# Side-chain recognition between a minibinder and a DNA cytosine methyltransferase

The target, a Paraburkholderia DNA cytosine methyltransferase or possibly one domain of it: MSPVDFSFQLNTIELFAGVGGFRLGLDRVHGSPFRVTLSNQFEPARKVQHASNVYRARWTGDVHLNEDIAQVLASEAGRAAIRNAVPDVVVGGFPCQ

The starting binder, 71 residues long: DRTLIVAFEVPDDDGDINTVVVPFPRDDDRSEEATFQIDDDIVIKVRFTRGELTITDTVDGVTITIELDLD

Structure prediction before any mutation:
Amino acid sequence: MSPVDFSFQLNTIELFAGVGGFRLGLDRVHGSPFRVTLSNQFEPARKVQHASNVYRARWTGDVHLNEDIAQVLASEAGRAAIRNAVPDVVVGGFPCQ
Amino acid sequence: DRTLIVAFEVPDDDGDINTVVVPFPRDDDRSEEATFQIDDDIVIKVRFTRGELTITDTVDGVTITIELDLD
Repeated sequence: MSPVDFSFQLNTIELFAGVGGFRLGLDRVHGSPFRVTLSNQFEPARKVQHASNVYRARWTGDVHLNEDIAQVLASEAGRAAIRNAVPDVVVGGFPCQ
Repeated sequence: DRTLIVAFEVPDDDGDINTVVVPFPRDDDRSEEATFQIDDDIVIKVRFTRGELTITDTVDGVTITIELDLD
């Protein structure tokens, strides 16, 4: 049986993830407790989802939804994925044009 | 006790990035709302009620609303 783990973890959903800049910033916090359990990135004007592809290549095997967030929220599968992420933190970014 | 933390990076009119951070107690049955005036034309409203998170971002009179069911 494992000993008691005194570290803590904050399950994080990252919306508008881009290439993962917000996540990289969170990881740089000393003793970072942030664990991204679900991320979402979608660029409706683009056929090739370059930012999402970069994100997935950097964090292989993580739950990453390359879908319009409105469609994620409208589907049972998308809502279930959000609930299964068990979030303590929701983050996102809105870069100025 | 549990707290939901919501954080968004929002640029202001000068192009500086502002971080909006809103903590919500998840065990409270009451609805709670926080409003942040980032700039004259940029308002963020964050509401958490009975497991549903609503984030409303109004920029130059254009409103975008995100609603998450977090249980």

All structures and effects on binding here are computed predictions, and none has been measured.

The site centres on a target strand. On the binder's first strand, Ile5, Ala7 and Glu9 form backbone hydrogen bonds with target Asp88, Val90, Gly92 and Phe94. Alongside this pairing, binder Phe8 rests against target Phe16, Gly92 and Phe94, binder Leu53 against target Val90, and binder Ile66 against Leu73 of a target helix. Each mutant is made from and compared with the template, the best design up to that point.

## L4Q

L4Q leaves a much weaker predicted binder. Leu4, on the binder's first strand, lies against target Asp88, whereas the glutamine mutant cannot be placed reliably on the target. A nonpolar side chain may help to support this end of the strand pairing.

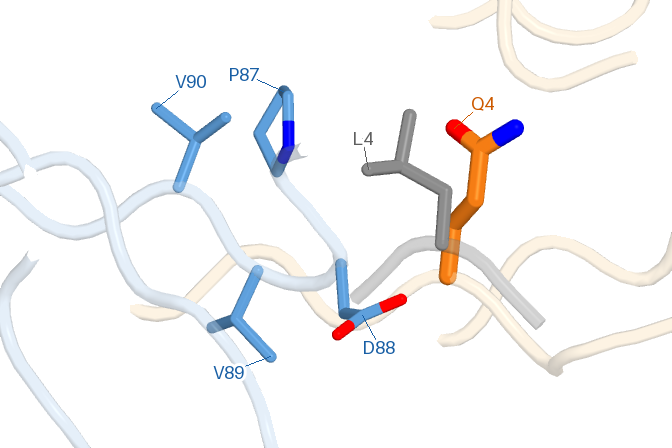
L4Q near target Asp88 and Val90, with the old side chain gray, the new one orange and target residues blue. Here and below, any dashes link polar atoms that lie close in one sampled model; the description keeps to bonds found in a majority of the models.

## L4E and L53I

After L4E and L53I, the modelled interface is plausibly far less stable. The two binder leucines normally meet target Asp88 and Val90, respectively, and without them no dependable complex emerges. Glutamate may repel the aspartate, although the altered branching at position 53 could also contribute.

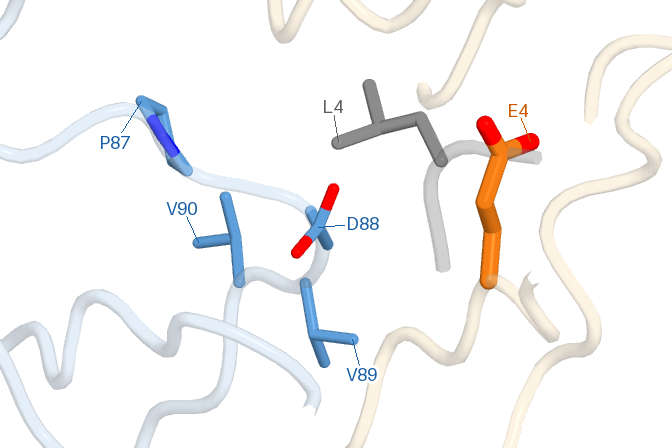
L4E beside target Pro87, Asp88, Val89 and Val90.

## R26N

Predicted binding after R26N is reduced. Arg26, in a binder loop, only grazes target Pro87 and Asp88, yet with asparagine the binder's placement becomes uncertain. Removing a positive charge near the aspartate is a possible cause.

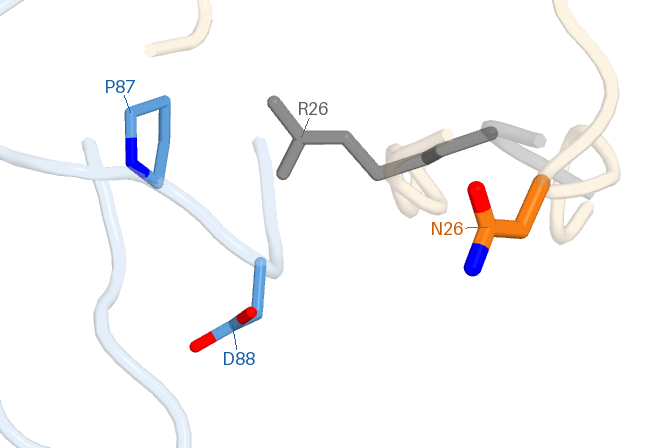
R26N superimposed on the template's pose, with target Pro87 and Asp88.

## D71N

The computed effect of D71N is a large improvement in target engagement. The binder's terminal Asp71 has no persistent partner, while asparagine brushes target Arg83, and binder Leu68 gains packing against target Ile82. Removing a charge may let the chain end settle, though these modest contacts hardly explain so large a gain. This mutant becomes the template.

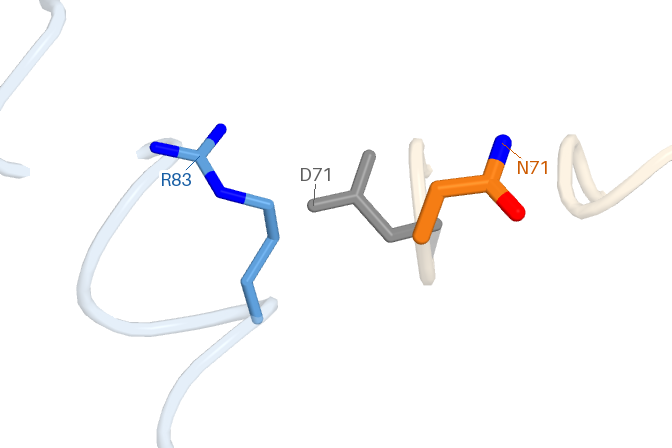
D71N with target Arg83.

## I66E and E67L

I66E with E67L is predicted to weaken the binder greatly. On the binder's sixth strand, Ile66 now contacts target Phe16 and Ile69, and glutamate retains only the latter. Binder position 67 skims target Leu73 with either side chain. Placing a carboxylate among hydrophobic groups seems the likelier cost, but the two mutations are not separated.

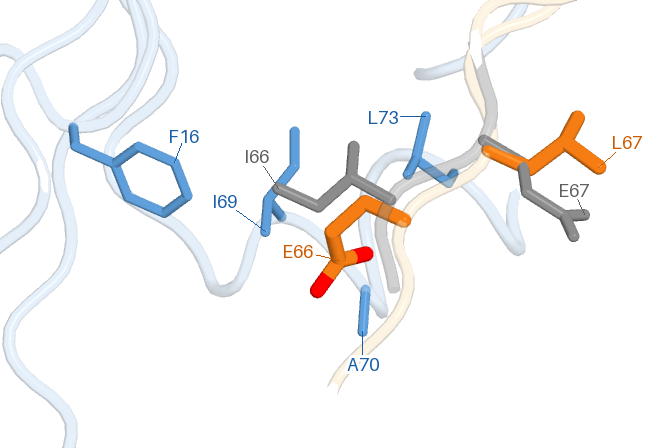
I66E and E67L with target Phe16, Ile69 and Leu73.

## I44F and L68F

With I44F and L68F, the interface is expected to be much less stable. On the binder's fourth strand, Phe44 keeps isoleucine's contact with target Phe94 and adds target Phe16. Binder residue 68 moves from target Leu73 and Ile82 to Pro87 and Val90. Despite gains elsewhere, binder Pro11, Ile55 and Asp57 all lose target Phe94, suggesting that the added bulk disturbs the overall fit.

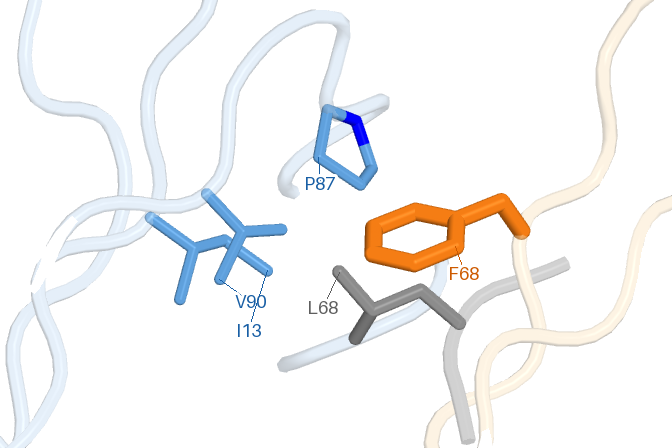
L68F with target Ile13, Pro87 and Val90, the template superimposed on the mutant's pose.

## L53S and D69E

Computed binding after L53S and D69E falls sharply, and no convincing arrangement of the complex remains. In the template, Leu53 on the binder's fifth strand covers target Val90, while binder Asp69 makes only glancing contact with target Ile82 and Arg83. Small, polar serine probably covers the valine poorly, though either mutation could be responsible.

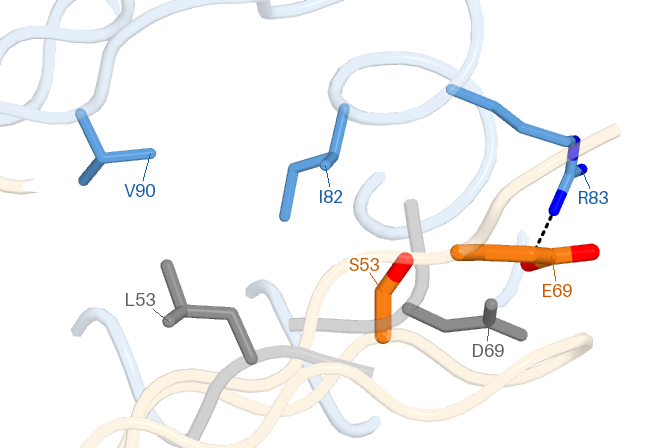
D69E and L53S with target Ile82, Arg83 and Val90.

## I66L

I66L lowers predicted engagement relative to the template. Binder residue 66 shifts from target Phe16 and Ile69 to Leu73 and Ile82, the very partners that binder Leu68 loses. Binder Leu70 also leaves target Pro87, although binder Glu67 gains a salt bridge to target Arg83. Since leucine and isoleucine are isomers, shape appears to matter here as well as hydrophobicity.

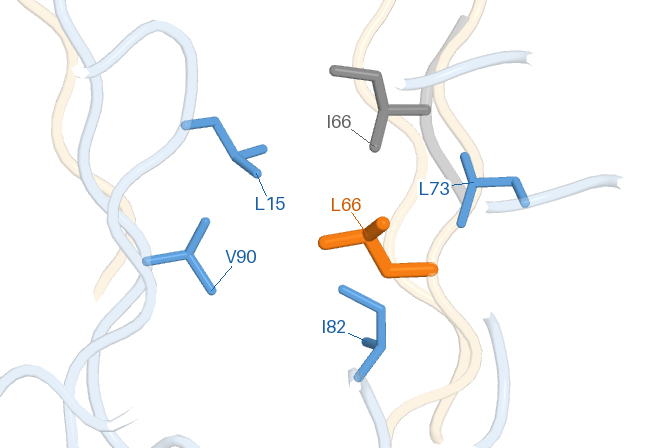
I66L with target Leu73 and Ile82, the template overlaid on the mutant's pose.

## E9V and L70M

E9V and L70M yield a far weaker binder in the prediction, with no well-defined position on the target. In the template, binder Glu9 lies against target Phe22 and bonds through its backbone to target Gly92 and Phe94, while binder Leu70 meets target Pro87. Valine could in principle keep those backbone bonds, so the contacts leave the cause unresolved.

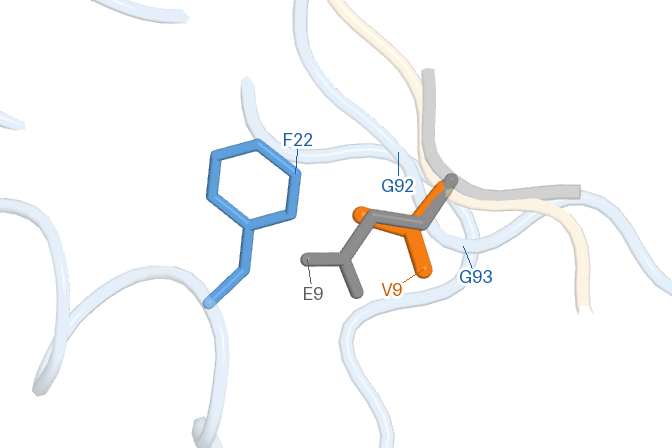
E9V with target Phe22, Gly92 and Gly93.

## R26F

The modelled interface after R26F is plausibly less stable. In the current template, binder Arg26 donates a hydrogen bond to the backbone of target Pro87, which phenylalanine merely brushes. Binder Ile66 also loses target Phe16. As with asparagine, the loss of a long, positively charged donor may account for the decline.

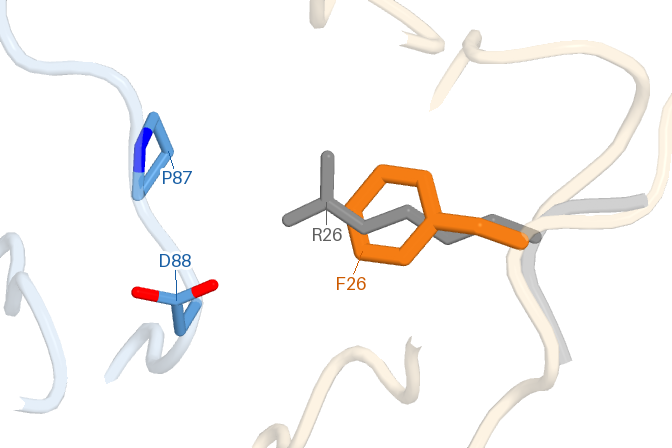
R26F beside target Pro87 and Asp88.

## E67R and L70Y

Binding after E67R and L70Y is predicted to decrease. Binder residue 67 trades a marginal contact with target Leu73 for equally faint ones with Ile82 and Arg83. Binder Tyr70 hydrogen-bonds to the backbone of target Pro87 in place of leucine's packing. Binder Ile66 and Leu68 both lose hydrophobic partners, and the new polar contacts may not compensate.

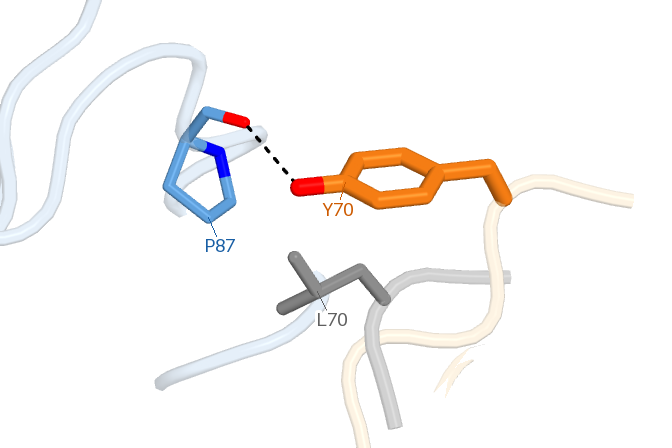
L70Y with target Pro87, the template superimposed on the mutant's pose.

## I5L and I66W

Together, I5L and I66W reduce computed target engagement. Binder Leu5 preserves isoleucine's backbone bonds and its contact with target Val89, while binder Trp66 adds target Leu73 to Phe16 and Ile69. However, binder Phe8 loses target Val91 and Gly92, and binder Glu9 loses its bond to target Phe94. One or both mutations may be displacing the first strand.

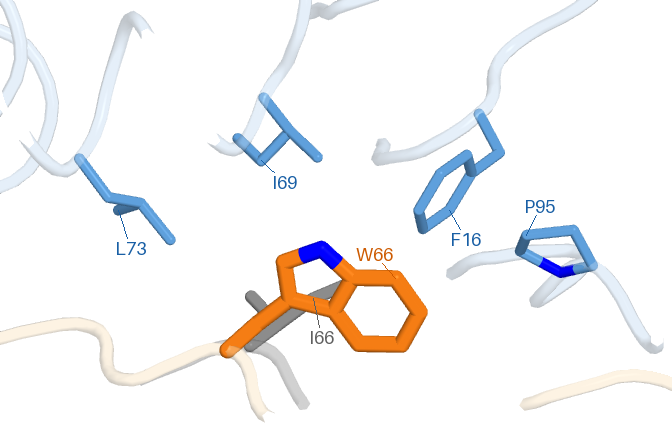
I66W among target Phe16, Ile69, Leu73 and Pro95.

## R26K and I64Q

R26K and I64Q leave a stronger predicted binder. Binder Lys26 keeps arginine's hydrogen bond to target Pro87 and adds a salt bridge to target Asp88. Binder position 64 has no lasting target contact before or after, while binder Val10 gains target Phe94. The charge pair is an attractive explanation, but neither mutation is tested alone. Both pass into the template.

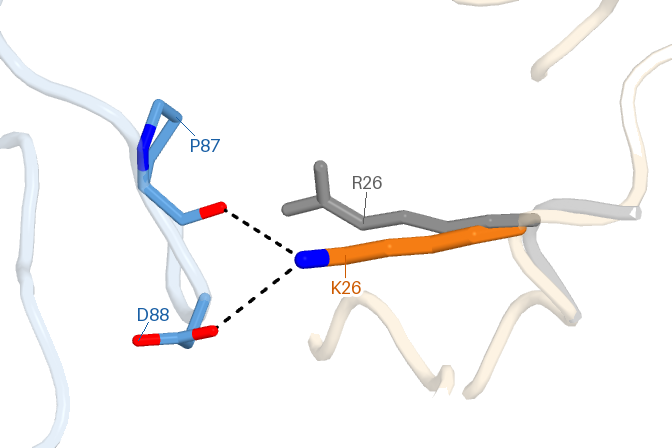
R26K beside target Pro87 and Asp88.

## F8Q

After F8Q, the interface is expected to be far less stable. The ring of binder Phe8 sits among target Phe16, Val91, Gly92 and Phe94, whereas glutamine gives no trustworthy bound structure. A flexible, polar amide is presumably a poor substitute in these aromatic and aliphatic surroundings.

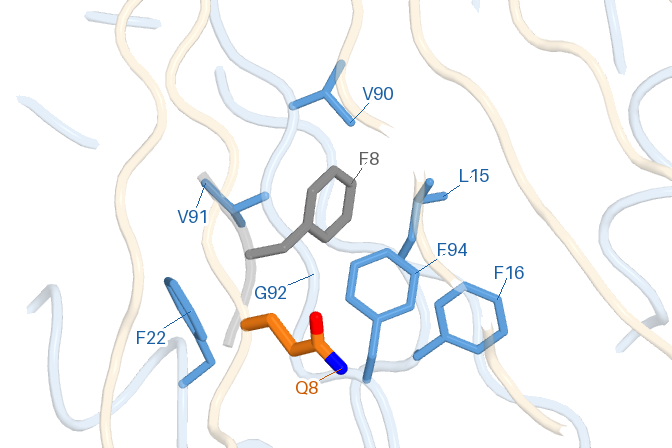
F8Q among target Phe16, Val91, Gly92 and Phe94.

## F8W and E9D

Predicted binding after F8W and E9D is improved. Binder Trp8 retains phenylalanine's partners and also reaches target Leu15 and Gly93. Binder Asp9 keeps target Phe22 and the backbone bond to Gly92, but gives up the bond to Phe94. Binder Val10 and Pro11 also release target Phe94, while binder Gln64 now lies against it and hydrogen-bonds to the backbone of target Pro95.

The larger indole ring may fill the site more completely, although its contribution cannot be separated from aspartate's. Both mutations join the template.

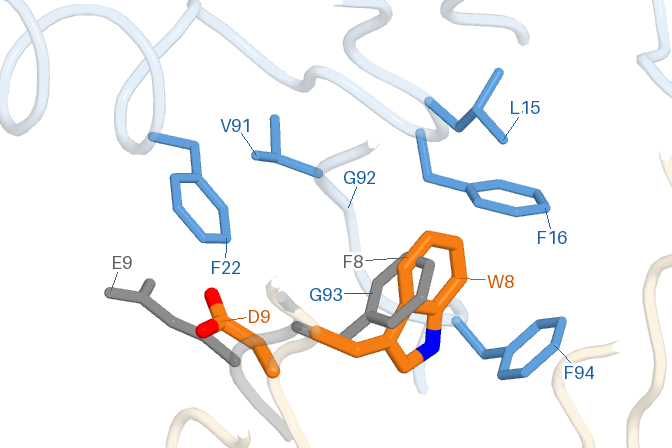
F8W and E9D with target Leu15, Phe16, Phe22, Gly93 and Phe94.

## L68N

The computed effect of L68N is a severe loss of engagement. Binder Leu68 by now rests on target Leu15, and the asparagine mutant has no reliable placement. Together with the earlier phenylalanine mutant, this suggests a preference for a medium-sized aliphatic side chain.

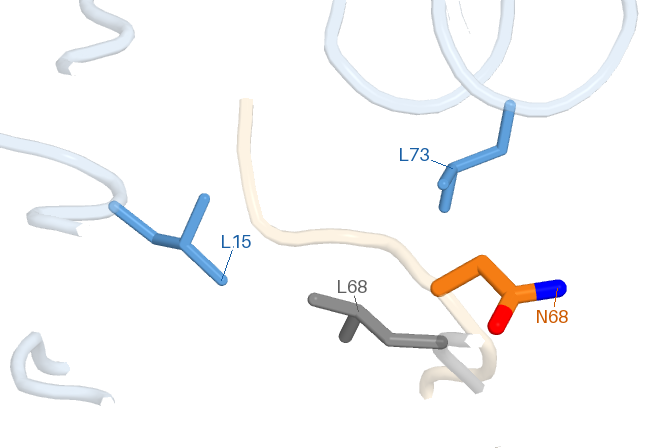
L68N overlaid on the template's pose, with target Leu15 and Leu73.

## A7V and D69E

A7V and D69E are predicted to leave the binder weaker. Binder Val7 keeps alanine's backbone bonds and its contact with target Phe22, and adds target Val91. Binder residue 69 still only skims target Ile82 and Arg83. Elsewhere, binder Ile5 loses target Val89, and binder Gln64 loses its bond to target Pro95. Valine may crowd the paired strands, though an effect of glutamate is not excluded.

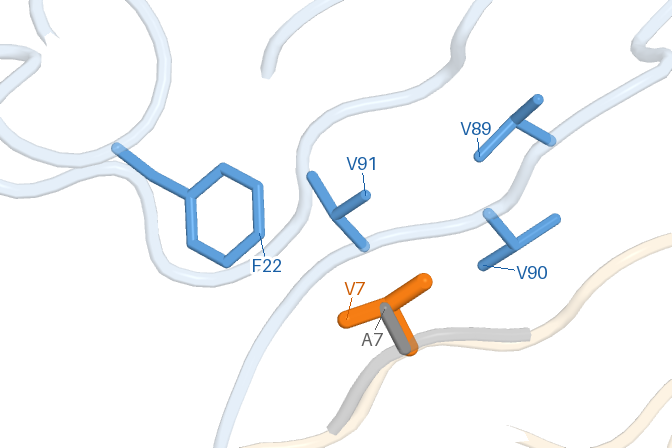
A7V with target Phe22, Val89, Val90 and Val91.

## T3H

The modelled interface after T3H is plausibly about as stable as before. At the start of the binder's first strand, threonine and histidine alike scarcely reach target Asp88, which suggests a peripheral position. The template keeps Thr3.

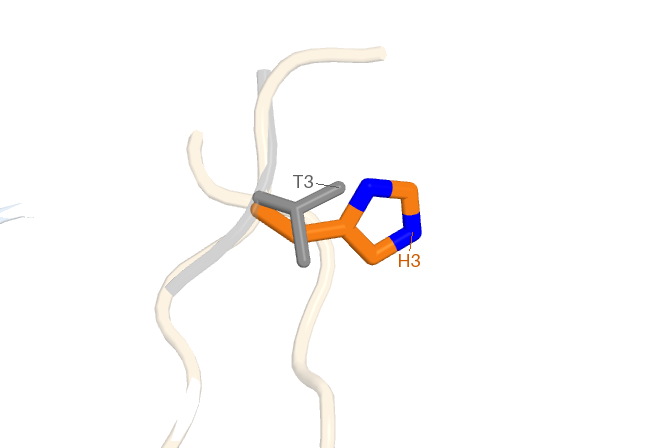
T3H on the binder, with no target residue close enough to be drawn.

## The resulting design

The best design overall carries F8W, E9D, R26K, I64Q and D71N. It is predicted to bind far better than the starting design, and its interface is modelled with confidence.

Its sequence: DRTLIVAWDVPDDDGDINTVVVPFPKDDDRSEEATFQIDDDIVIKVRFTRGELTITDTVDGVTQTIELDLN

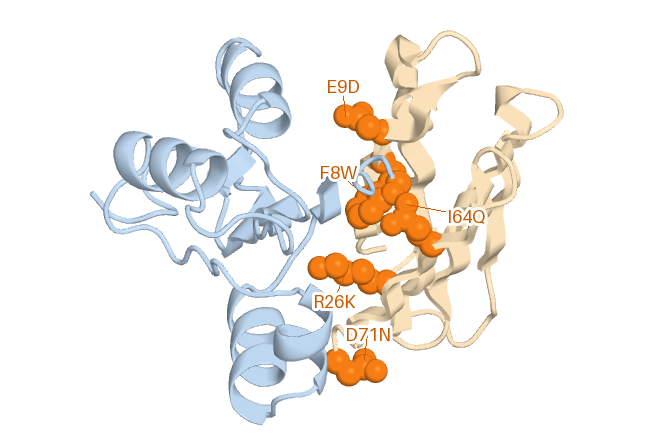
The whole final complex, with the target pale blue, the binder pale orange and side chains that differ from the start as orange spheres.

## What the target asks of a binder

The predictions favor a binder strand paired through positions 5, 7 and 9 with the backbone of target Asp88, Val90 and Gly92. Along it, the preferred designs have leucine at 4, isoleucine at 5, a small alanine at 7 and an acidic residue at 9. Position 8 calls for a large aromatic ring against target Phe16 and Phe94.

Around that strand, they favor aliphatic side chains of matching shape: binder Leu53 on target Val90, binder Ile66 near target Phe16 and Ile69, binder Leu68 on target Leu15, and binder Leu70 on target Pro87. At the rim, they favor a positive residue at binder position 26 near target Asp88, and asparagine over aspartate at 71. Glutamine at binder position 64 can add a hydrogen bond to the target backbone.

The predictions argue against polar substitutions at binder positions 4, 8 and 68 and against losing the charge at 26. Less certainly, because the mutations come in pairs, they disfavor polar residues at 53 and 66 and extra bulk at 7, 44, 66 and 68. A new local contact appears to be worth little if it unsettles the rest of the interface.